Client: The target is a pentatricopeptide repeat-containing protein from Thalictrum thalictroides: MDGLCKNDRFAEAIELYNLLEKNGLEANIVIYNIILDGMCKTRKLFEAKELFYNLSTKDLQPDTRTYNIMIKGHCKEGMLGDAQELFHEMEDKNVAPDDFTFNILVLGFLLQGNDTDKAMHILRTMIERGFSPFAETLSELFNLHSTGGPNYEHIKTFLNLFPEG

The starting design is a 70-residue minibinder: MSRAERRRRRRRAVRALRREQAEEVKPLLRRFRRPLNSDDPEERAAAFAYLRRAMHKINARFQRRLAEVE

Where do they meet?

Consultant: The binder's two helices lie against a mostly helical surface, covering the target's Ala135, Leu138, Phe142 and Leu159. The start of helix 1 passes the target's Arg9 and Arg65. All structures and binding effects here are a prediction model's estimates, presumably reasonable but not measured.

Client: What does the binder mutation A22E do?

Consultant: It is predicted to impair binding severely. Ala22, in helix 1, only grazes target Ser132, whereas glutamate rests against it and forms a hydrogen bond. That added contact does not explain the loss.

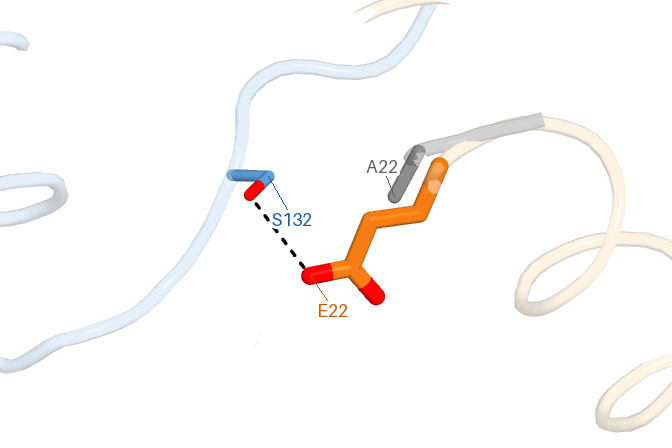
A22E beside target Ser132, with the old side chain gray, the new one orange and target residues blue. Here and below, any dashes link polar atoms that lie close in one sampled model; the discussion ignores those that don't recur across predictions.

Client: And R15F?

Consultant: This mutant scores below the baseline, still the starting design. Neither side chain at this helix 1 position keeps contact with the target, so the cause is unclear.

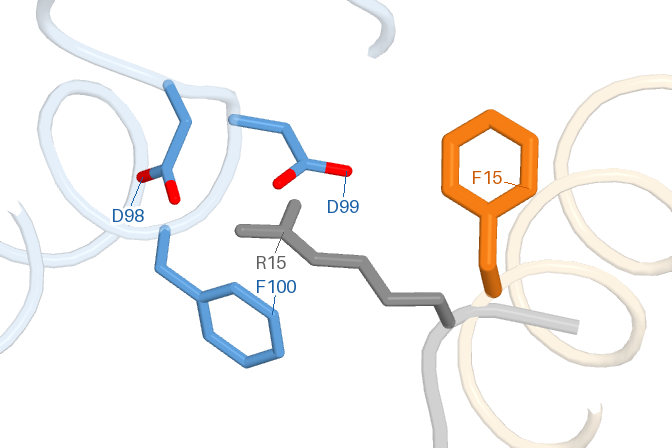
R15F with target Asp98, Asp99 and Phe100.

Client: What about R33Y with A45Y?

Consultant: That is expected to be a much weaker binder. In helix 1, Tyr33 keeps arginine's contacts with target Leu159 and Asn160 but loses Glu164. In helix 2, Ala45 brushes target Thr147, while Tyr45 finds no steady partner. Removing a positive charge near Glu164 may hurt, though either mutation could be responsible.

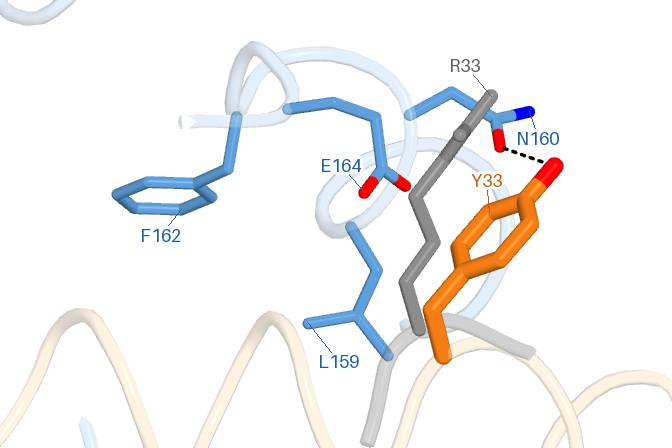
R33Y with target Leu159, Asn160 and Glu164.

Client: And R33L with N37E?

Consultant: The pair is predicted to be strongly deleterious. Both helix 1 positions lose hydrogen bonds to target Asn160. Leu33 retains only target Leu159, and Glu37 lies against target Lys156. Both mutants lacking Arg33 fare badly, suggesting it matters here, although neither isolates it.

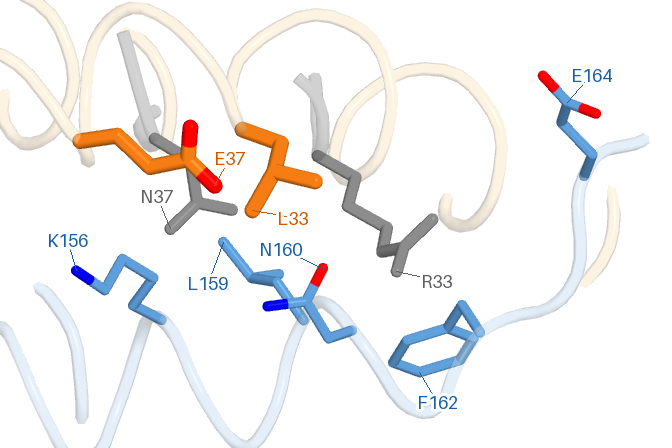
R33L and N37E with target Lys156, Leu159, Asn160 and Glu164.

Client: What happens with L29N, M55F and Q63E?

Consultant: They score far below the baseline, and the binder shifts position. In helix 1, residue 29 trades target Leu138, Phe158, Leu159 and Phe162 for Leu144. In helix 2, residue 55 keeps target Phe142 but moves from Ala135, Leu138 and Ser139 to Ile155, Phe158 and Leu159, while residue 63 loses a faint contact with target Glu136. A polar residue and a bulky ring plausibly disrupt the hydrophobic fit.

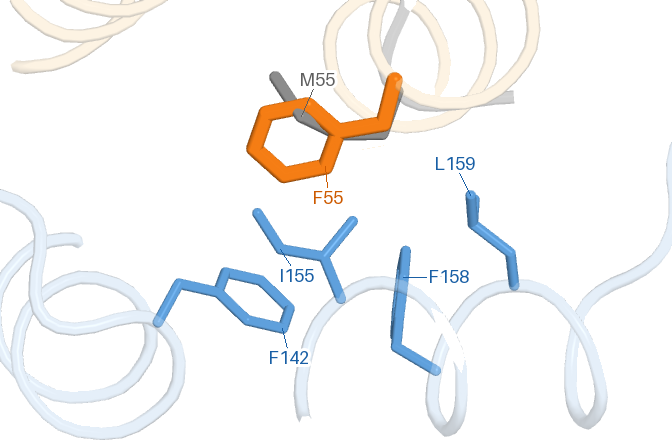
M55F with target Phe142, Ile155, Phe158 and Leu159, the old binder laid onto the new pose.

Client: How about R18Q?

Consultant: It is predicted to impair binding greatly. Arg18, in helix 1, rests on target Phe134, and with glutamine the binder cannot be placed reliably. A long, positive side chain may be needed against that aromatic ring.

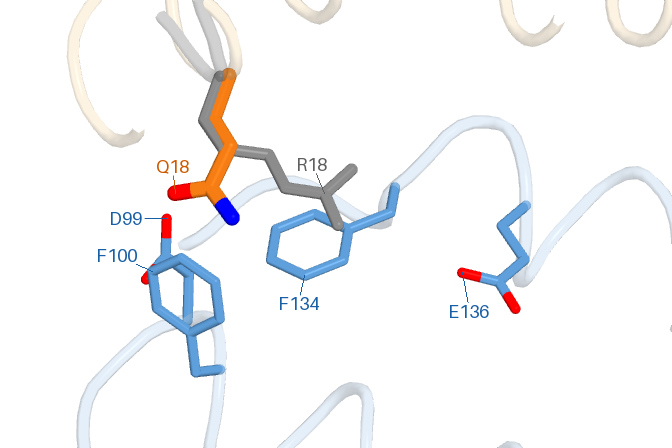
R18Q laid onto the earlier pose, with target Phe100, Phe134 and Glu136.

Client: And R11Y?

Consultant: That is predicted to be neutral, so the starting design remains the baseline. Arg11, in helix 1, sits near target Arg65. Tyrosine removes the like-charge pairing but hardly reaches that residue, suggesting the repulsion costs little.

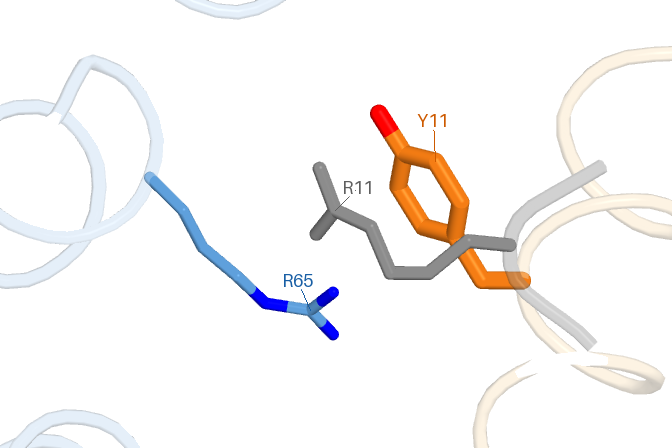
R11Y beside target Arg65.

Client: What do R7D and V25I do?

Consultant: Together they are predicted to improve binding, and both helix 1 mutations enter the baseline. Arg7 faces a like charge in target Arg9, whereas Asp7 forms a salt bridge with it and touches target Val30. The larger Ile25 settles against target Ala135 and Leu138, which valine only skims. Charge matching, fuller packing or both could account for the gain.

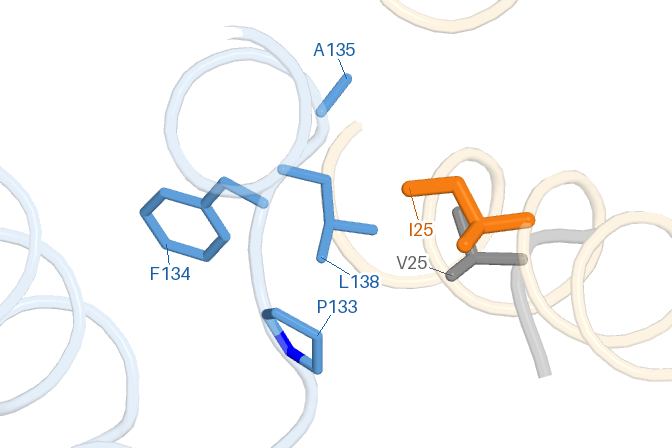
V25I with target Ala135 and Leu138.

Client: What about R3E, A22Q and E70D?

Consultant: This mutant scores level with the baseline and is not kept. In helix 1, Glu3 loses arginine's salt bridge to target Glu12 but also its repulsion from Arg9, retaining only Ile31. Gln22 meets target Ser132 and hydrogen-bonds to Pro133's backbone. Terminal residue 70 has no stable partner either way.

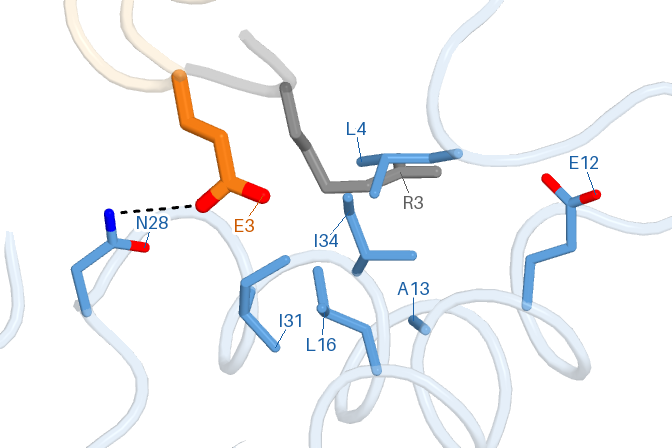
R3E with target Glu12, Ile31 and Ile34.

Client: And R3I alone?

Consultant: It is expected to be a stronger binder and becomes the baseline. Isoleucine gives up the salt bridge but nestles against target Glu12, Ala13 and Ile34, while binder Asp7 also reaches Ile34. Since glutamate also removes the positive charge without an evident gain, nonpolar packing probably contributes.

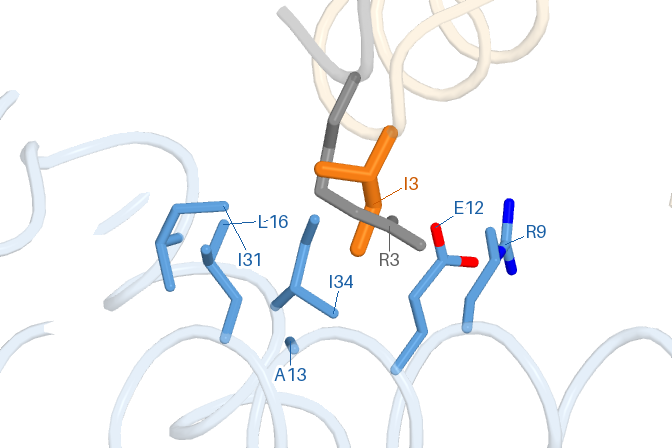
R3I with target Arg9, Glu12, Ala13 and Ile34.

Client: How do R30Q and R52K fare?

Consultant: They are predicted to be neutral and are dropped. Arg30, in helix 1, skims target Pro163 and Glu164, while Gln30 makes a backbone hydrogen bond with Gly165. In helix 2, Lys52 keeps target Phe142 and exchanges Asn143 for a hydrogen bond to Ser146, apparently an even trade.

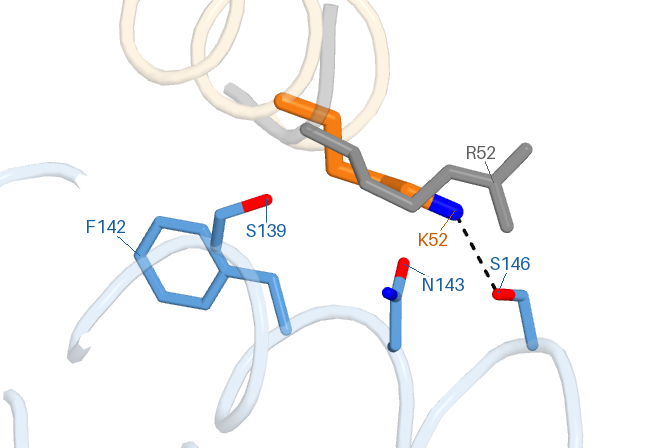
R52K with target Phe142, Asn143 and Ser146.

Client: And H56N?

Consultant: Predicted binding is essentially unchanged, so His56 stays in helix 2. Asparagine turns a glancing contact with target Ser139 into a hydrogen bond, which may merely replace one with water.

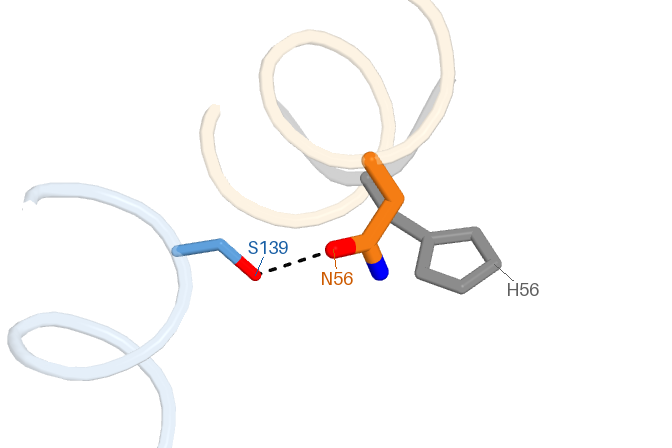
H56N beside target Ser139.

Client: What does L36F do?

Consultant: It scores alongside the baseline and is not adopted. In helix 1, phenylalanine keeps leucine's backbone hydrogen bond to target Tyr152 and contact with Leu159, adding packing against Tyr152, Ile155 and Lys156. Losses elsewhere, including binder Arg18's salt bridge to target Glu136, may offset that.

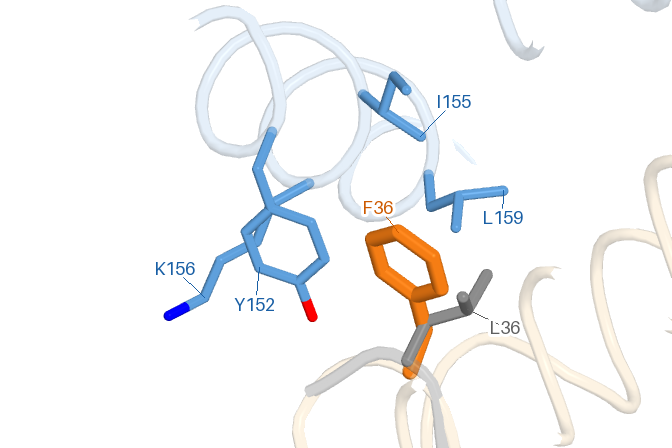
L36F with target Tyr152, Ile155, Lys156 and Leu159.

Client: What about N59K?

Consultant: It is predicted to be neutral, and Asn59 stays. In helix 2, asparagine touches target Ala135 and Glu136, and lysine only Glu136. The opposite charges form no salt bridge.

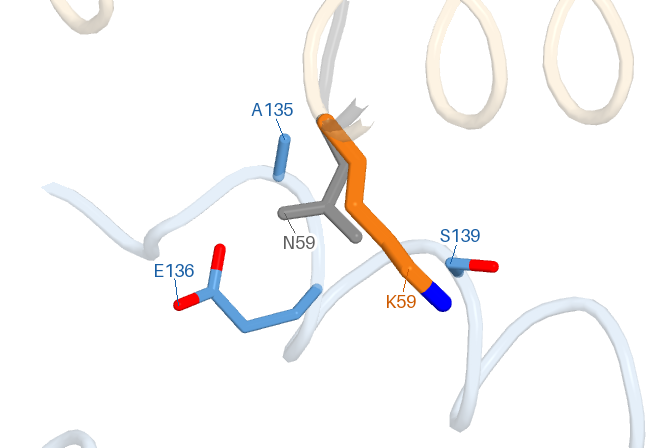
N59K with target Ala135 and Glu136.

Client: And R18K with I58L?

Consultant: This mutant is expected to bind about equally well and is set aside. Lys18 loses the salt bridge to target Glu136 but still lies on Phe100 and Phe134, consistent with a long cation suiting those rings. In helix 2, Leu58 loosens isoleucine's contact with target Ala135.

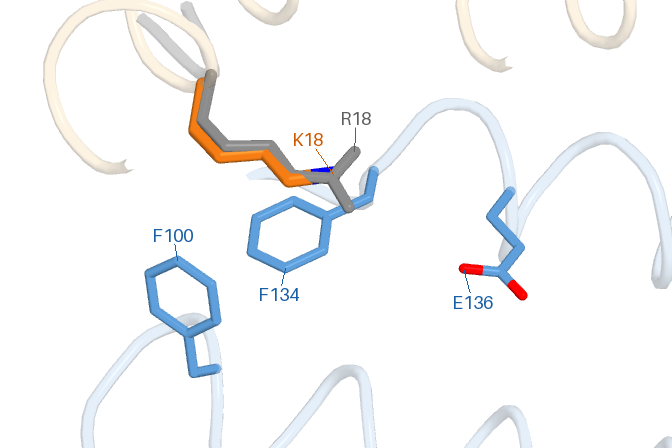
R18K with target Phe100, Phe134 and Glu136.

Client: How does N59S compare?

Consultant: It scores about the same, leaving the baseline unchanged. Serine preserves the contacts with target Ala135 and Glu136, so this position seems to tolerate polar side chains of different sizes.

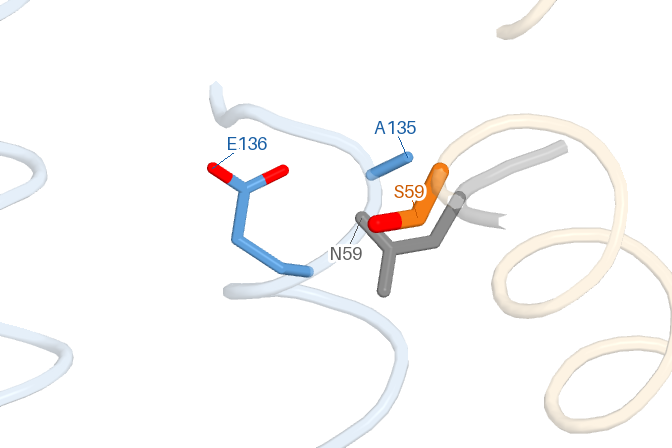
N59S with target Ala135 and Glu136.

Client: What about R10A, Q21E and N37Q?

Consultant: These helix 1 mutations are predicted to be beneficial together, and all join the baseline. Ala10 removes a positive charge beside target Arg9, and binder Asp7's salt bridge to that residue reappears. Glu21 keeps glutamine's hydrogen bond to the backbone of target Ala135 and adds contact with Phe134. Residue 37 remains peripheral. Reduced repulsion is plausible, but no mutation can be credited alone.

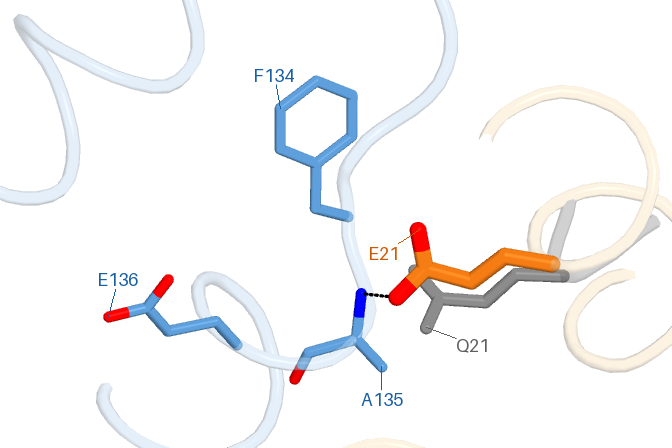
Q21E with target Phe134, Ala135 and Glu136.

Client: And I3Q, K26L and E70Q?

Consultant: They are predicted to impair binding and are not kept. Gln3 hydrogen-bonds to the backbone of target Arg9 but puts a polar group beside Ala13, Ile31 and Ile34. Leu26, in helix 1, touches target Phe162 as lysine does. Gln70 loses the salt bridge to target Lys41 and backbone hydrogen bond to Arg9 that Glu70 makes in this baseline. Positions 3 and 70 are the likelier causes.

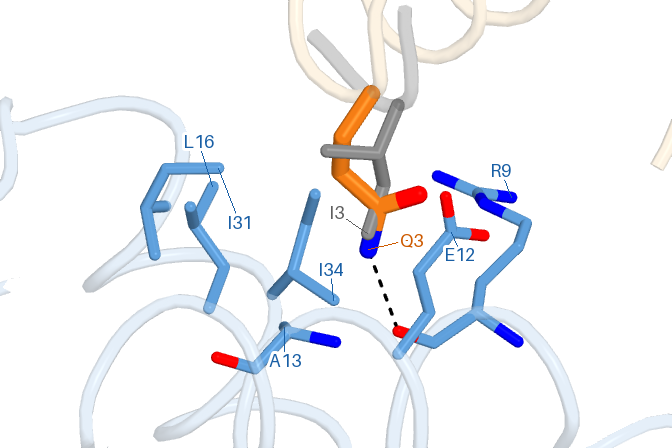
I3Q with target Arg9, Ala13, Ile31 and Ile34.

Client: Which design is best overall?

Consultant: The one carrying R3I, R7D, R10A, Q21E, V25I and N37Q, which is confidently placed and predicted to bind far better than the start: MSIAERDRRARRAVRALRREEAEEIKPLLRRFRRPLQSDDPEERAAAFAYLRRAMHKINARFQRRLAEVE

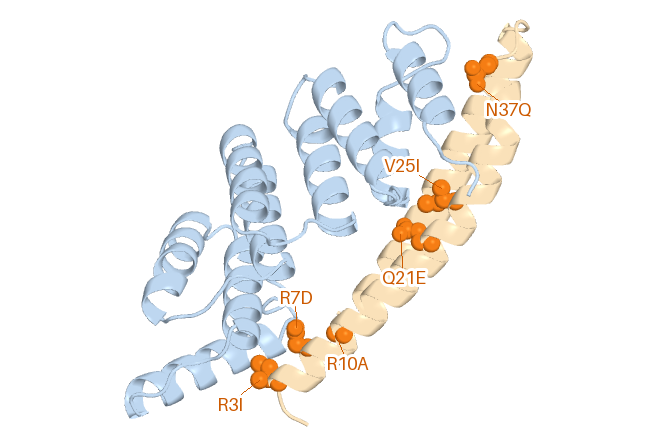
The final complex, with the target pale blue, the binder pale orange and the mutated side chains as orange spheres.

Client: So what does this target want from a binder?

Consultant: The predictions favor a hydrophobic center, with binder Ile25, Leu29, Phe48, Leu51 and Met55 covering target Ala135, Leu138, Phe142, Ile155 and Phe158. They also favor a long, positive side chain at binder position 18, against target Phe100 and Phe134, with binder Glu21 hydrogen-bonding to the target backbone nearby.

Around target Arg9, they favor less positive charge on the binder: a nonpolar residue at 3, an acid at 7 and a small neutral one at 10, although only position 3 is changed in isolation. An acid at binder position 70 can pair with target Lys41.

They argue against Phe15, Gln18 or Glu22 in the binder and, less certainly, against replacing Arg33 or combining a polar residue at 29 with an aromatic one at 55. Extra contacts alone, as at binder positions 36 and 56, bring no predicted gain.